Substitutions in a nanobody directed at a DUF4258 domain-containing protein

The target was a DUF4258 domain-containing protein, and the sequence used may represent a single domain of it. The site addressed by the nanobody spanned helices, strands and connecting loops.

Target sequence: MAAAYARGRKGILYATTLAKVTFTRVEIRASARKHGISDEAMLHAYRNALRYVELEYNGEVQLLVIGTDQTGRLIELVIPADQPPRIIHADELRQKFYSYLR

Starting nanobody: QVQLVESGGGLVQPGGRLRLSCAASGFTSDILLMQWYRQSPGTERELVAAILISDANTDYGDSVKGRFTISRDNAKTTVYLEMNSLKPEDTATYYCSAVIERTRYWGRGTQVTVSS

The two are predicted to dock like this:
Amino acid sequence: MAAAYARGRKGILYATTLAKVTFTRVEIRASARKHGISDEAMLHAYRNALRYVELEYNGEVQLLVIGTDQTGRLIELVIPADQPPRIIHADELRQKFYSYLR
Amino acid sequence: QVQLVESGGGLVQPGGRLRLSCAASGFTSDILLMQWYRQSPGTERELVAAILISDANTDYGDSVKGRFTISRDNAKTTVYLEMNSLKPEDTATYYCSAVIERTRYWGRGTQVTVSS
């Protein structure tokens, strides 16, 4: 059970979204592949997320998912809040987001 | 300066158990994440286990799921790796890693050898 807080704590607001992330298929969009993160790495981080954070970008809510890939590298994923669930961005975790692991 | 010291490695028979420890010292900020990695000669280093220090949320490499358990002490300065049902394929140097602020630190490693 997980949810997104600004500091990466799981919370009630996103419990339903986390259940969907944990148990349902997710589409990987072409934009997610542009930084060279493999589909396998994205799916590992998605299925085994360490932290979820709700972000607002241009007035729209997106879910920042932080996990590791199968080699232990910290990975960030971005999933828009609307349906269907889809990964639109993946990259090595940027330094600005490390504070969310607190 | 940040130091990570692994201990608990050794020689064990297949099916045996070991407990590794990694003690962190010299840090001034909260440890965010601690991980165990392992590497055998001629292979790439692989993730064994990860723990988010604040809430003990964990992740494991596929080859060790169900056999290994990562945990942390109450002071959040030491992590452990309980290794059960050990196989010869688990033979490797095991390294501790910690993320503090935005920097990753590494220990020097401890050898685990599983051999009959």
């Amino acid at each position: 059970m997980a949810a997104a807080y600004a500091r990466g704590r799981k919370g009630i607001l996103y419990a339903t979204t986390l259940a969907k992330v944990t148990f349902t298929r997710v589409e990987i969009r072409a934009s997610a592949r542009k930084h060279g993160i493999s589909d396998e790495a994205m799916l590992h981080a998605y299925r085994n997320a360490l932290r979820y954070v709700e972000l607002e970008y241009n007035g729209e809510v997106q879910l920042l998912v932080i996990g590791t890939d199968q080699t232990g590298r910290l990975i960030e994923l971005v999933i828009p809040a609307d349906q269907p669930p889809r990964i639109i961005h993946a990259d090595e975790l940027r330094q600005k987001f490390y504070s969310y692991l607190r | 300066q940040v130091q990570l010291v692994e201990s608990g490695g050794g020689l064990v028979q297949p099916g045996g158990r070991l407990r590794l420890s990694c003690a962190a010292s010299g840090f001034t900020s909260d440890i965010l994440l601690m991980q165990w990695y392992r590497q055998s000669p001629g292979t790439e280093r692989e993730l064994v286990a990860a723990i988010l220090i604040s809430d003990a949320n964990t992740d494991y490499g596929d080859s060790v799921k169900g056999r290994f358990t990562i945990s942390r002490d109450n002071a959040k300065t030491t992590v452990y790796l309980e290794m059960n049902s050990l196989k010869p394929e688990d033979t490797a140097t095991y390294y501790c890693s910690a993320v503090i602020e935005r920097t990753r630190y590494w220990g020097r490693g401890t050898q685990v050898t599983v051999s009959s």

All structures and effects on binding were computed, not measured. Residues are numbered sequentially along each chain, without an antibody numbering scheme.

In the starting model, CDR1 of the binder lay against target Leu74, Tyr98, Leu101 and Arg102. CDR2 covered target His44 and the stretch from Asn48 to Arg51, CDR3 reached target Gln95 and Tyr98, and framework residues met the target loop at Thr71 and Gly72. Each design was made from the best one so far, the incumbent, and compared with it.

The first design, with glycine in place of Ser29 in CDR1, scored below the starting nanobody. The serine had no steady target contact, and the variant could not be placed reliably, so contacts did not explain the loss.

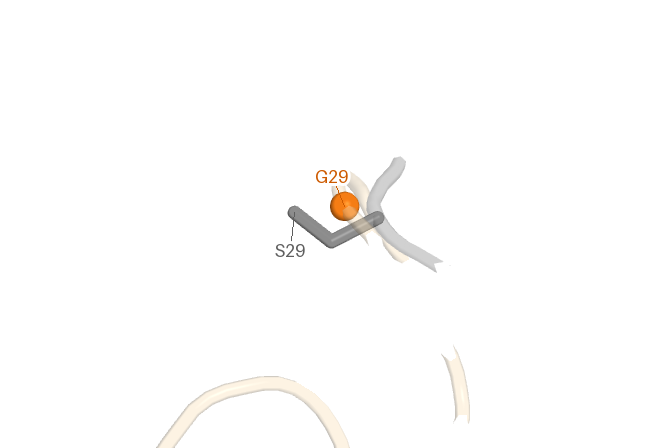
Glycine in place of binder Ser29, with the old residue gray and the new one orange; target residues, blue in close-ups, are too distant to appear here. Each close-up shows one of several predicted models, with close polar atoms joined by dashes; the text goes by what most predictions agree on, which may be fewer bonds.

Glutamate in place of Asp55 in CDR2 was predicted to be deleterious. The aspartate had formed a salt bridge with target Arg51, whereas the variant had no dependable pose. Because the charge was unchanged, side-chain length may have mattered.

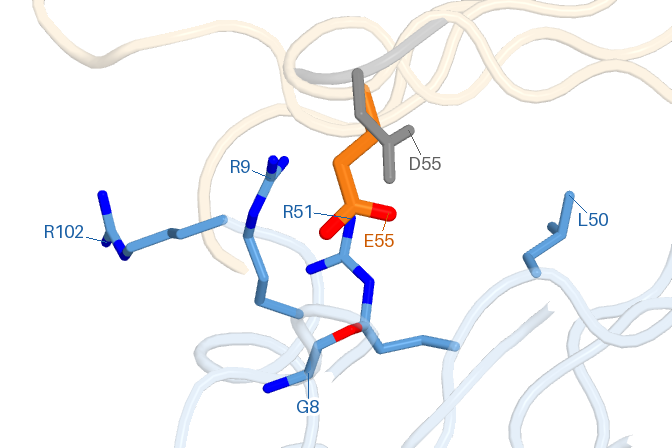
Glutamate in place of binder Asp55, laid onto the earlier pose near target Leu50, Arg51 and Arg102.

The next design combined glycine in place of Ser29 and isoleucine in place of Leu33 in CDR1 with tyrosine in place of Val99 in CDR3. It was expected to be a stronger binder and became the incumbent. Ile33 kept the leucine's contact with target Leu74 and also reached target Leu101. Tyr99 retained the valine's contact with target Tyr98, while adding packing against target Leu74 and a hydrogen bond to its backbone. Gly29 made no steady contact. Elsewhere, binder Asp30 gained a salt bridge with target Arg102, and binder Tyr37 settled against target Thr71. Fuller coverage of the hydrophobic patch was a plausible cause, although no substitution could be credited individually.

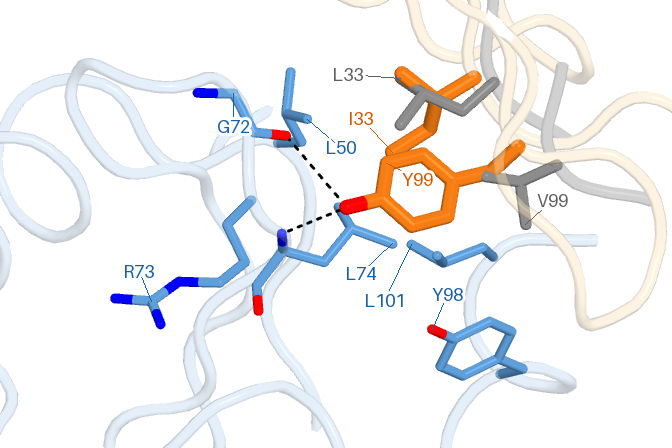
Tyrosine in place of binder Val99 and isoleucine in place of Leu33, with target Leu74, Tyr98 and Leu101.

Valine in place of Leu32 in CDR1, with tyrosine in place of Leu52 and glutamate in place of Thr58 in CDR2, scored far below the incumbent. Both leucines had rested on target Leu101, with Leu32 also meeting target Tyr98 and Leu52 meeting target Arg51. Thr58 had only grazed target Leu50. No reliable complex emerged, perhaps because shrinking one leucine and enlarging the other spoiled their shared fit.

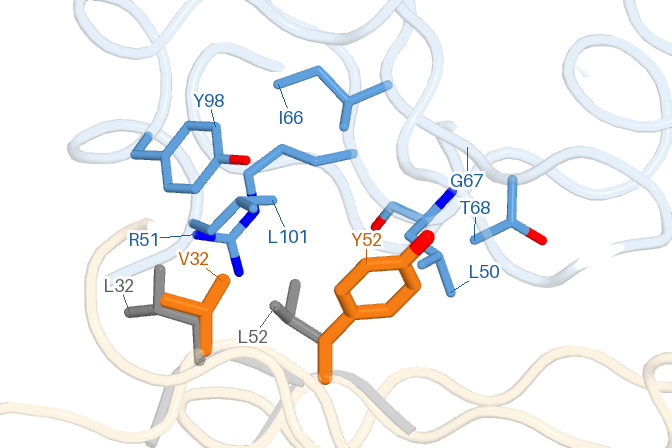
Tyrosine in place of binder Leu52 and valine in place of Leu32, laid onto the earlier pose near target Arg51, Tyr98 and Leu101.

With methionine in place of Ile33, the nanobody was expected to be a weaker binder. Its position on the target became uncertain. The compact, branched isoleucine probably suited target Leu74 and Leu101 better than a longer, more flexible chain.

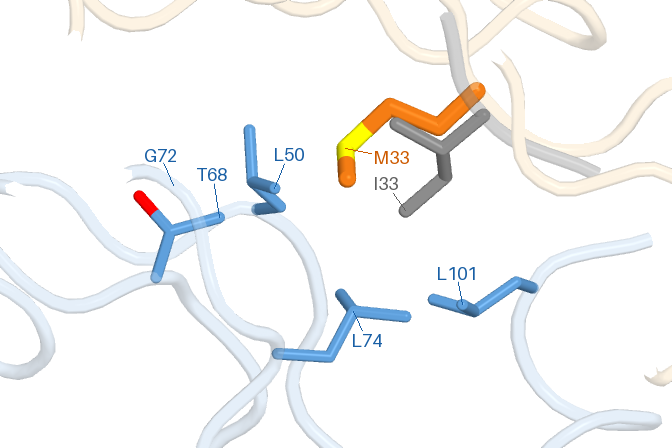
Methionine in place of binder Ile33, near target Leu50, Leu74 and Leu101.

Arginine in place of Ser54 in CDR2, together with tyrosine in place of Arg102 and glycine in place of Arg104 in CDR3, was predicted to be neutral and was not carried forward. Arg54 stayed against target Arg102 but lost the serine's hydrogen bonds to target Arg51 and the Leu101 backbone. Gly104 gave up a hydrogen bond to the backbone of target Gly72, and binder Tyr37 and Leu52 also shed contacts. Tyr102 bonded through its backbone to target Gln95, the arginine's former partner, and lay against both that residue and target Tyr98. The new packing may have offset the losses.

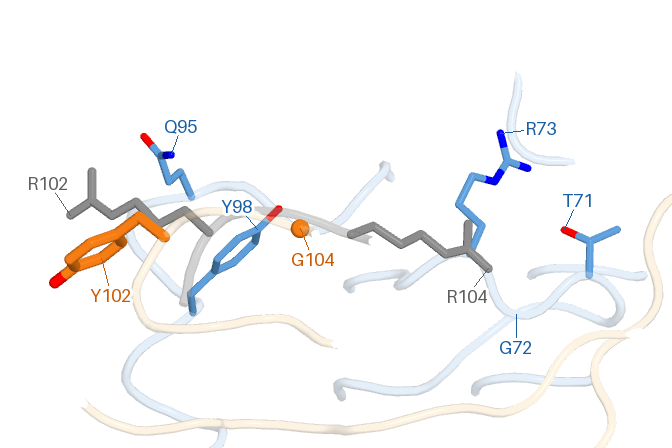
Tyrosine in place of binder Arg102 and glycine in place of Arg104, with target Gly72, Gln95 and Tyr98.

Threonine in place of Asp59 in CDR2 scored above the incumbent and was retained. The aspartate had formed a hydrogen bond with target His44 and leaned on target Asn48. Threonine instead bonded to Asn48 and packed against both it and target Leu50. A small side chain bearing a hydroxyl and a methyl group appeared to suit this partly polar, partly hydrophobic spot, even though binder Tyr37 lost its hydrogen bond to the backbone of target Thr71.

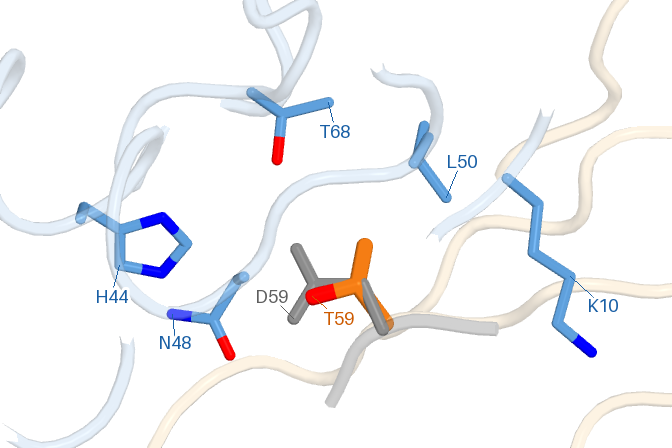
Threonine in place of binder Asp59, with target His44, Asn48 and Leu50.

Methionine in place of Leu32 was predicted to be strongly deleterious. The leucine had nestled among target Tyr98, Leu101 and Arg102, and the variant lacked a well-defined pose. Hydrophobicity alone was apparently insufficient here.

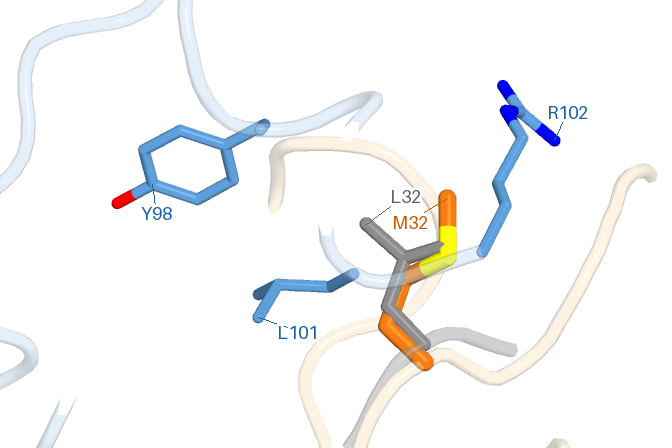
Methionine in place of binder Leu32, near target Tyr98, Leu101 and Arg102.

A design with valine in place of Asp30 in CDR1 and phenylalanine in place of Tyr99 scored far below the incumbent. No trustworthy arrangement was obtained. Valine could not sustain the salt bridge to target Arg102, while phenylalanine removed the hydroxyl from the ring that had lain against target Leu74 and Tyr98. Either change could have been responsible.

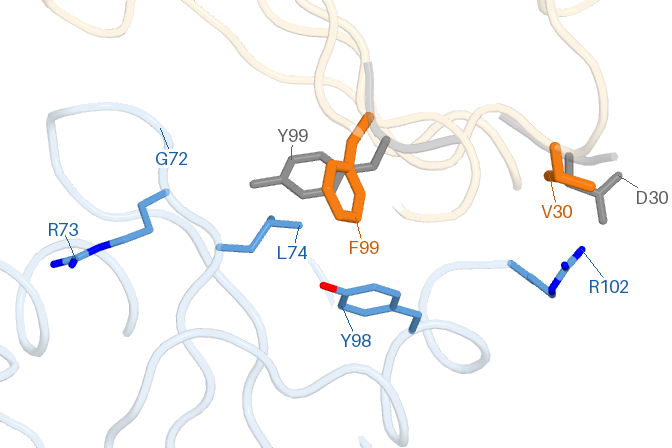
Phenylalanine in place of binder Tyr99 and valine in place of Asp30, with target Leu74, Tyr98 and Arg102.

Pairing methionine in place of Leu32 with arginine in place of Asn57 in CDR2 was expected to give a weaker binder. Met32 touched target Leu101 and Arg102 but lost the leucine's contact with target Tyr98, and binder Ile33 no longer reached Leu101. Arg57 lay against target Leu50 and bonded to the backbone of target Ala49, whereas the asparagine had bonded to that of Leu50. Poorer packing by CDR1 was a likely cause. The loss was smaller than with methionine alone, so the arginine may have partly compensated.

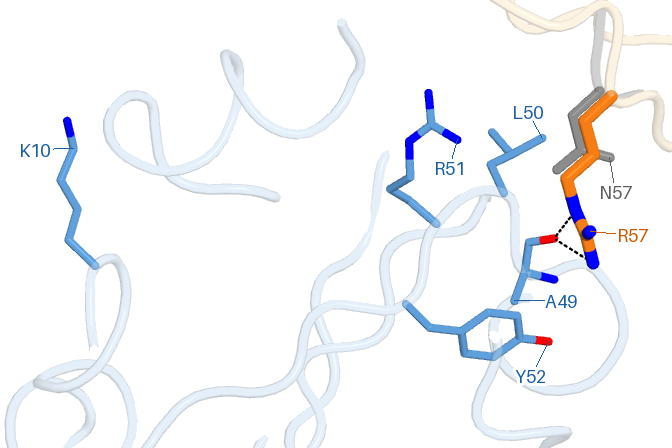
Arginine in place of binder Asn57, with target Lys10, Ala49 and Leu50.

Asparagine in place of Ser54 with glutamate in place of Asp55 scored below the incumbent. Asn54 only brushed target Arg102, against which the serine had packed. Glu55 preserved the salt bridge to target Arg51, suggesting that this charge pair alone did not ensure a good fit for the loop.

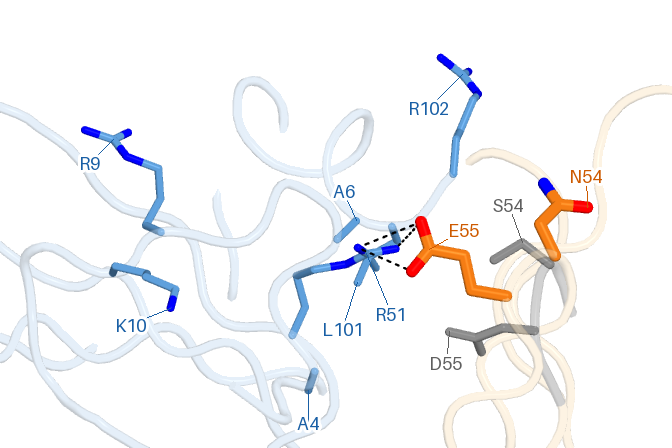
Glutamate in place of binder Asp55 and asparagine in place of Ser54, with target Arg51, Leu101 and Arg102.

For phenylalanine in place of Leu32, a much weaker binder was expected. The variant could not be positioned with confidence. The rigid aromatic ring may have been too bulky for the space that leucine occupied among target Tyr98, Leu101 and Arg102.

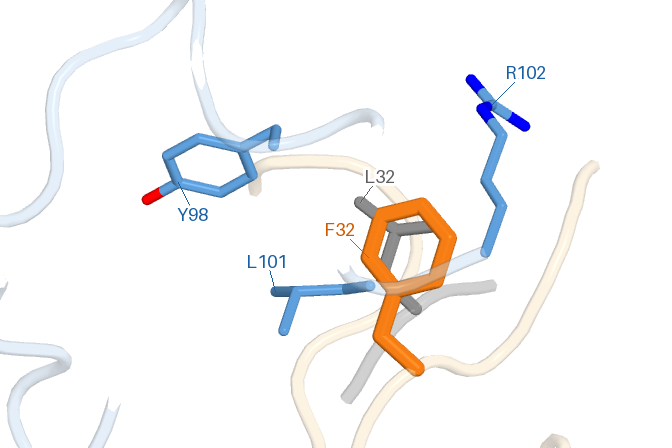
Phenylalanine in place of binder Leu32, near target Tyr98, Leu101 and Arg102.

Arginine in place of Ser54, aspartate in place of Thr59 and valine in place of Tyr99 were together predicted to be strongly deleterious. The pose was unresolved. Besides replacing the serine next to target Arg102, this design undid two retained substitutions, which probably cost packing on target Leu50 and Leu74.

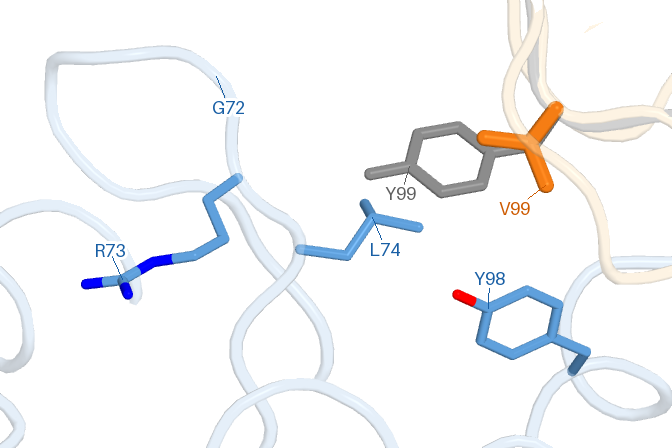
Valine in place of binder Tyr99, laid onto the earlier pose near target Leu74 and Tyr98.

With serine in place of Asn57, a weaker binder was expected. The asparagine's hydrogen bond to the backbone of target Leu50 gave way to a marginal contact with that residue. Serine was probably too short to reach the same partner.

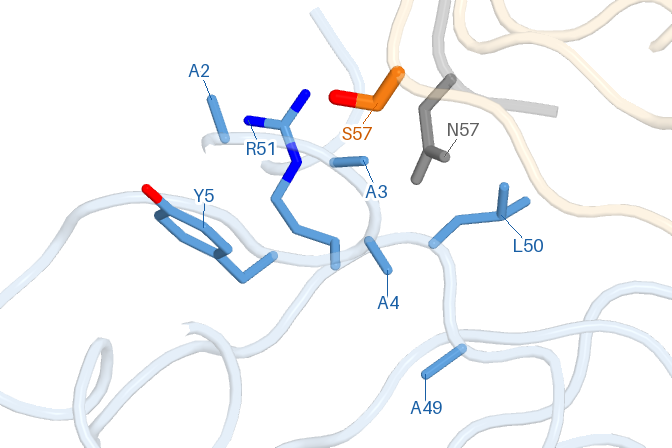
Serine in place of binder Asn57, with target Ala49, Leu50 and Arg51.

Another design carried tyrosine in place of Leu52, alanine in place of Thr59 and isoleucine in place of binder Arg102, and it scored far below the incumbent. Alanine could not reproduce the threonine's hydrogen bond to target Asn48, and tyrosine may have crowded target Arg51 and Leu101. The binder's arginine had rested on target Gln95. Without a reliable model, these contributions remained uncertain.

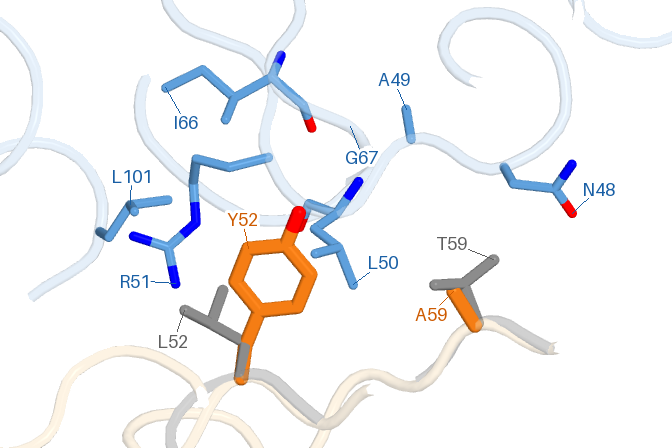
Tyrosine in place of binder Leu52 and alanine in place of Thr59, laid onto the earlier pose near target Asn48, Leu50, Arg51 and Leu101.

The combination of aspartate in place of Ser54, asparagine in place of Thr59 and phenylalanine in place of binder Arg102 was predicted to be strongly deleterious. The serine had met target Arg102, the threonine target Asn48 and Leu50, and the arginine target Gln95. Losing the threonine's fit may have contributed, but the variant had no settled pose from which to judge.

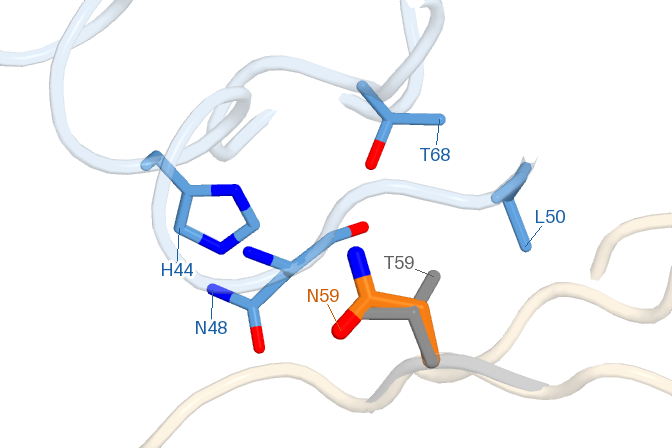
Asparagine in place of binder Thr59, laid onto the earlier pose near target His44, Asn48 and Leu50.

Methionine in place of Leu52 with threonine in place of Tyr99 was expected to give a much weaker binder. The complex was poorly defined. Threonine was probably too small to span target Leu74 and Tyr98 as the ring had, and methionine may have fitted target Arg51 and Leu101 less snugly than leucine.

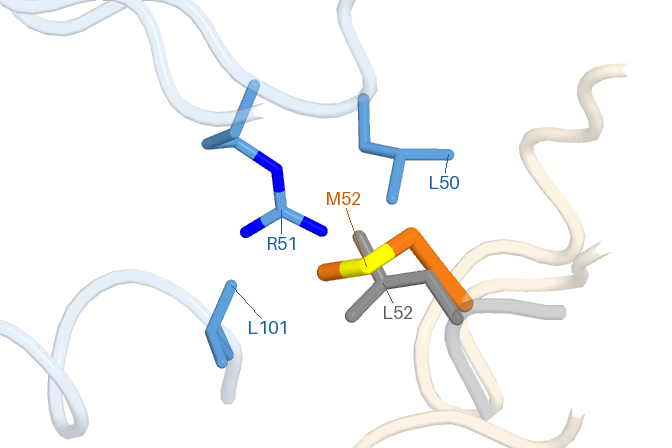
Methionine in place of binder Leu52, near target Leu50, Arg51 and Leu101.

Leucine in place of Gln35 in CDR1, with proline in place of Arg102 in CDR3, was predicted to be strongly beneficial, and both were retained. Leu35 only skimmed target Gly72, losing the glutamine's hydrogen bond to its backbone. Pro102 rested on target Gln95 as the arginine had, and the neighbouring binder Glu101 newly packed against target Tyr98. Proline may have stiffened CDR3 in a favorable shape, but the contacts did not fully explain so large a gain, and neither substitution was tested alone.

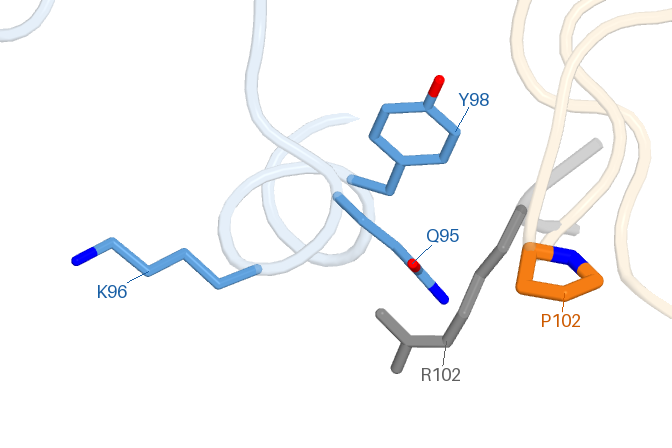
Proline in place of binder Arg102, with target Gln95, Lys96 and Tyr98.

This design was the best overall and scored far above the starting nanobody, with a confidently modelled interface. It differed from the start by Gly29, Ile33, Leu35, Thr59, Tyr99 and Pro102.

Final nanobody: QVQLVESGGGLVQPGGRLRLSCAASGFTGDILIMLWYRQSPGTERELVAAILISDANTTYGDSVKGRFTISRDNAKTTVYLEMNSLKPEDTATYYCSAYIEPTRYWGRGTQVTVSS

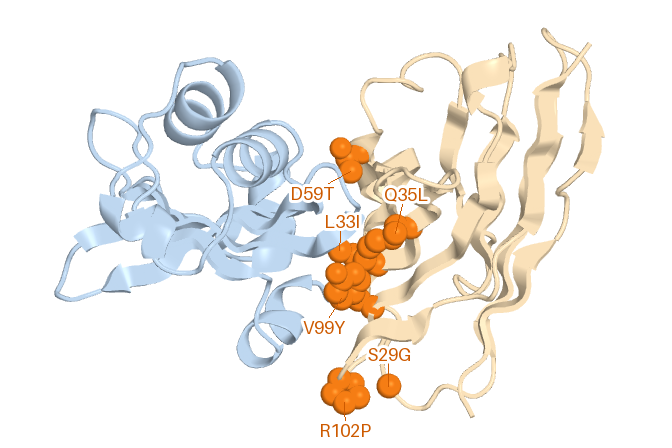
The final complex, with the target pale blue, the binder pale orange and the side chains that differ from the start as orange spheres.

The predictions favored a binder that covered target Leu74, Tyr98 and Leu101 with closely fitted side chains: leucine at binder positions 32 and 52, isoleucine at 33 and tyrosine at 99. Around this core, acidic residues met the target's arginines, with binder Asp55 paired to target Arg51 and binder Asp30 and Glu101 to target Arg102. Small polar residues suited the rest of CDR2, where Ser54 bonded to target Arg51, Asn57 to the backbone of target Leu50, and Thr59 to target Asn48. In the final model, binder Arg45, Leu47 and Arg104 held the target backbone from Gln70 to Gly72. Proline at binder position 102 and leucine at 35 were favored as a pair.

The predictions argued most clearly against methionine or phenylalanine at binder position 32, methionine at 33, the longer acid at 55 and the shorter serine at 57. Every design that replaced Asp30, Leu52, Thr59 or Tyr99 also scored far below its incumbent, although each carried other substitutions. At this site, matching charge or hydrophobicity appeared insufficient unless side-chain length and shape also fitted.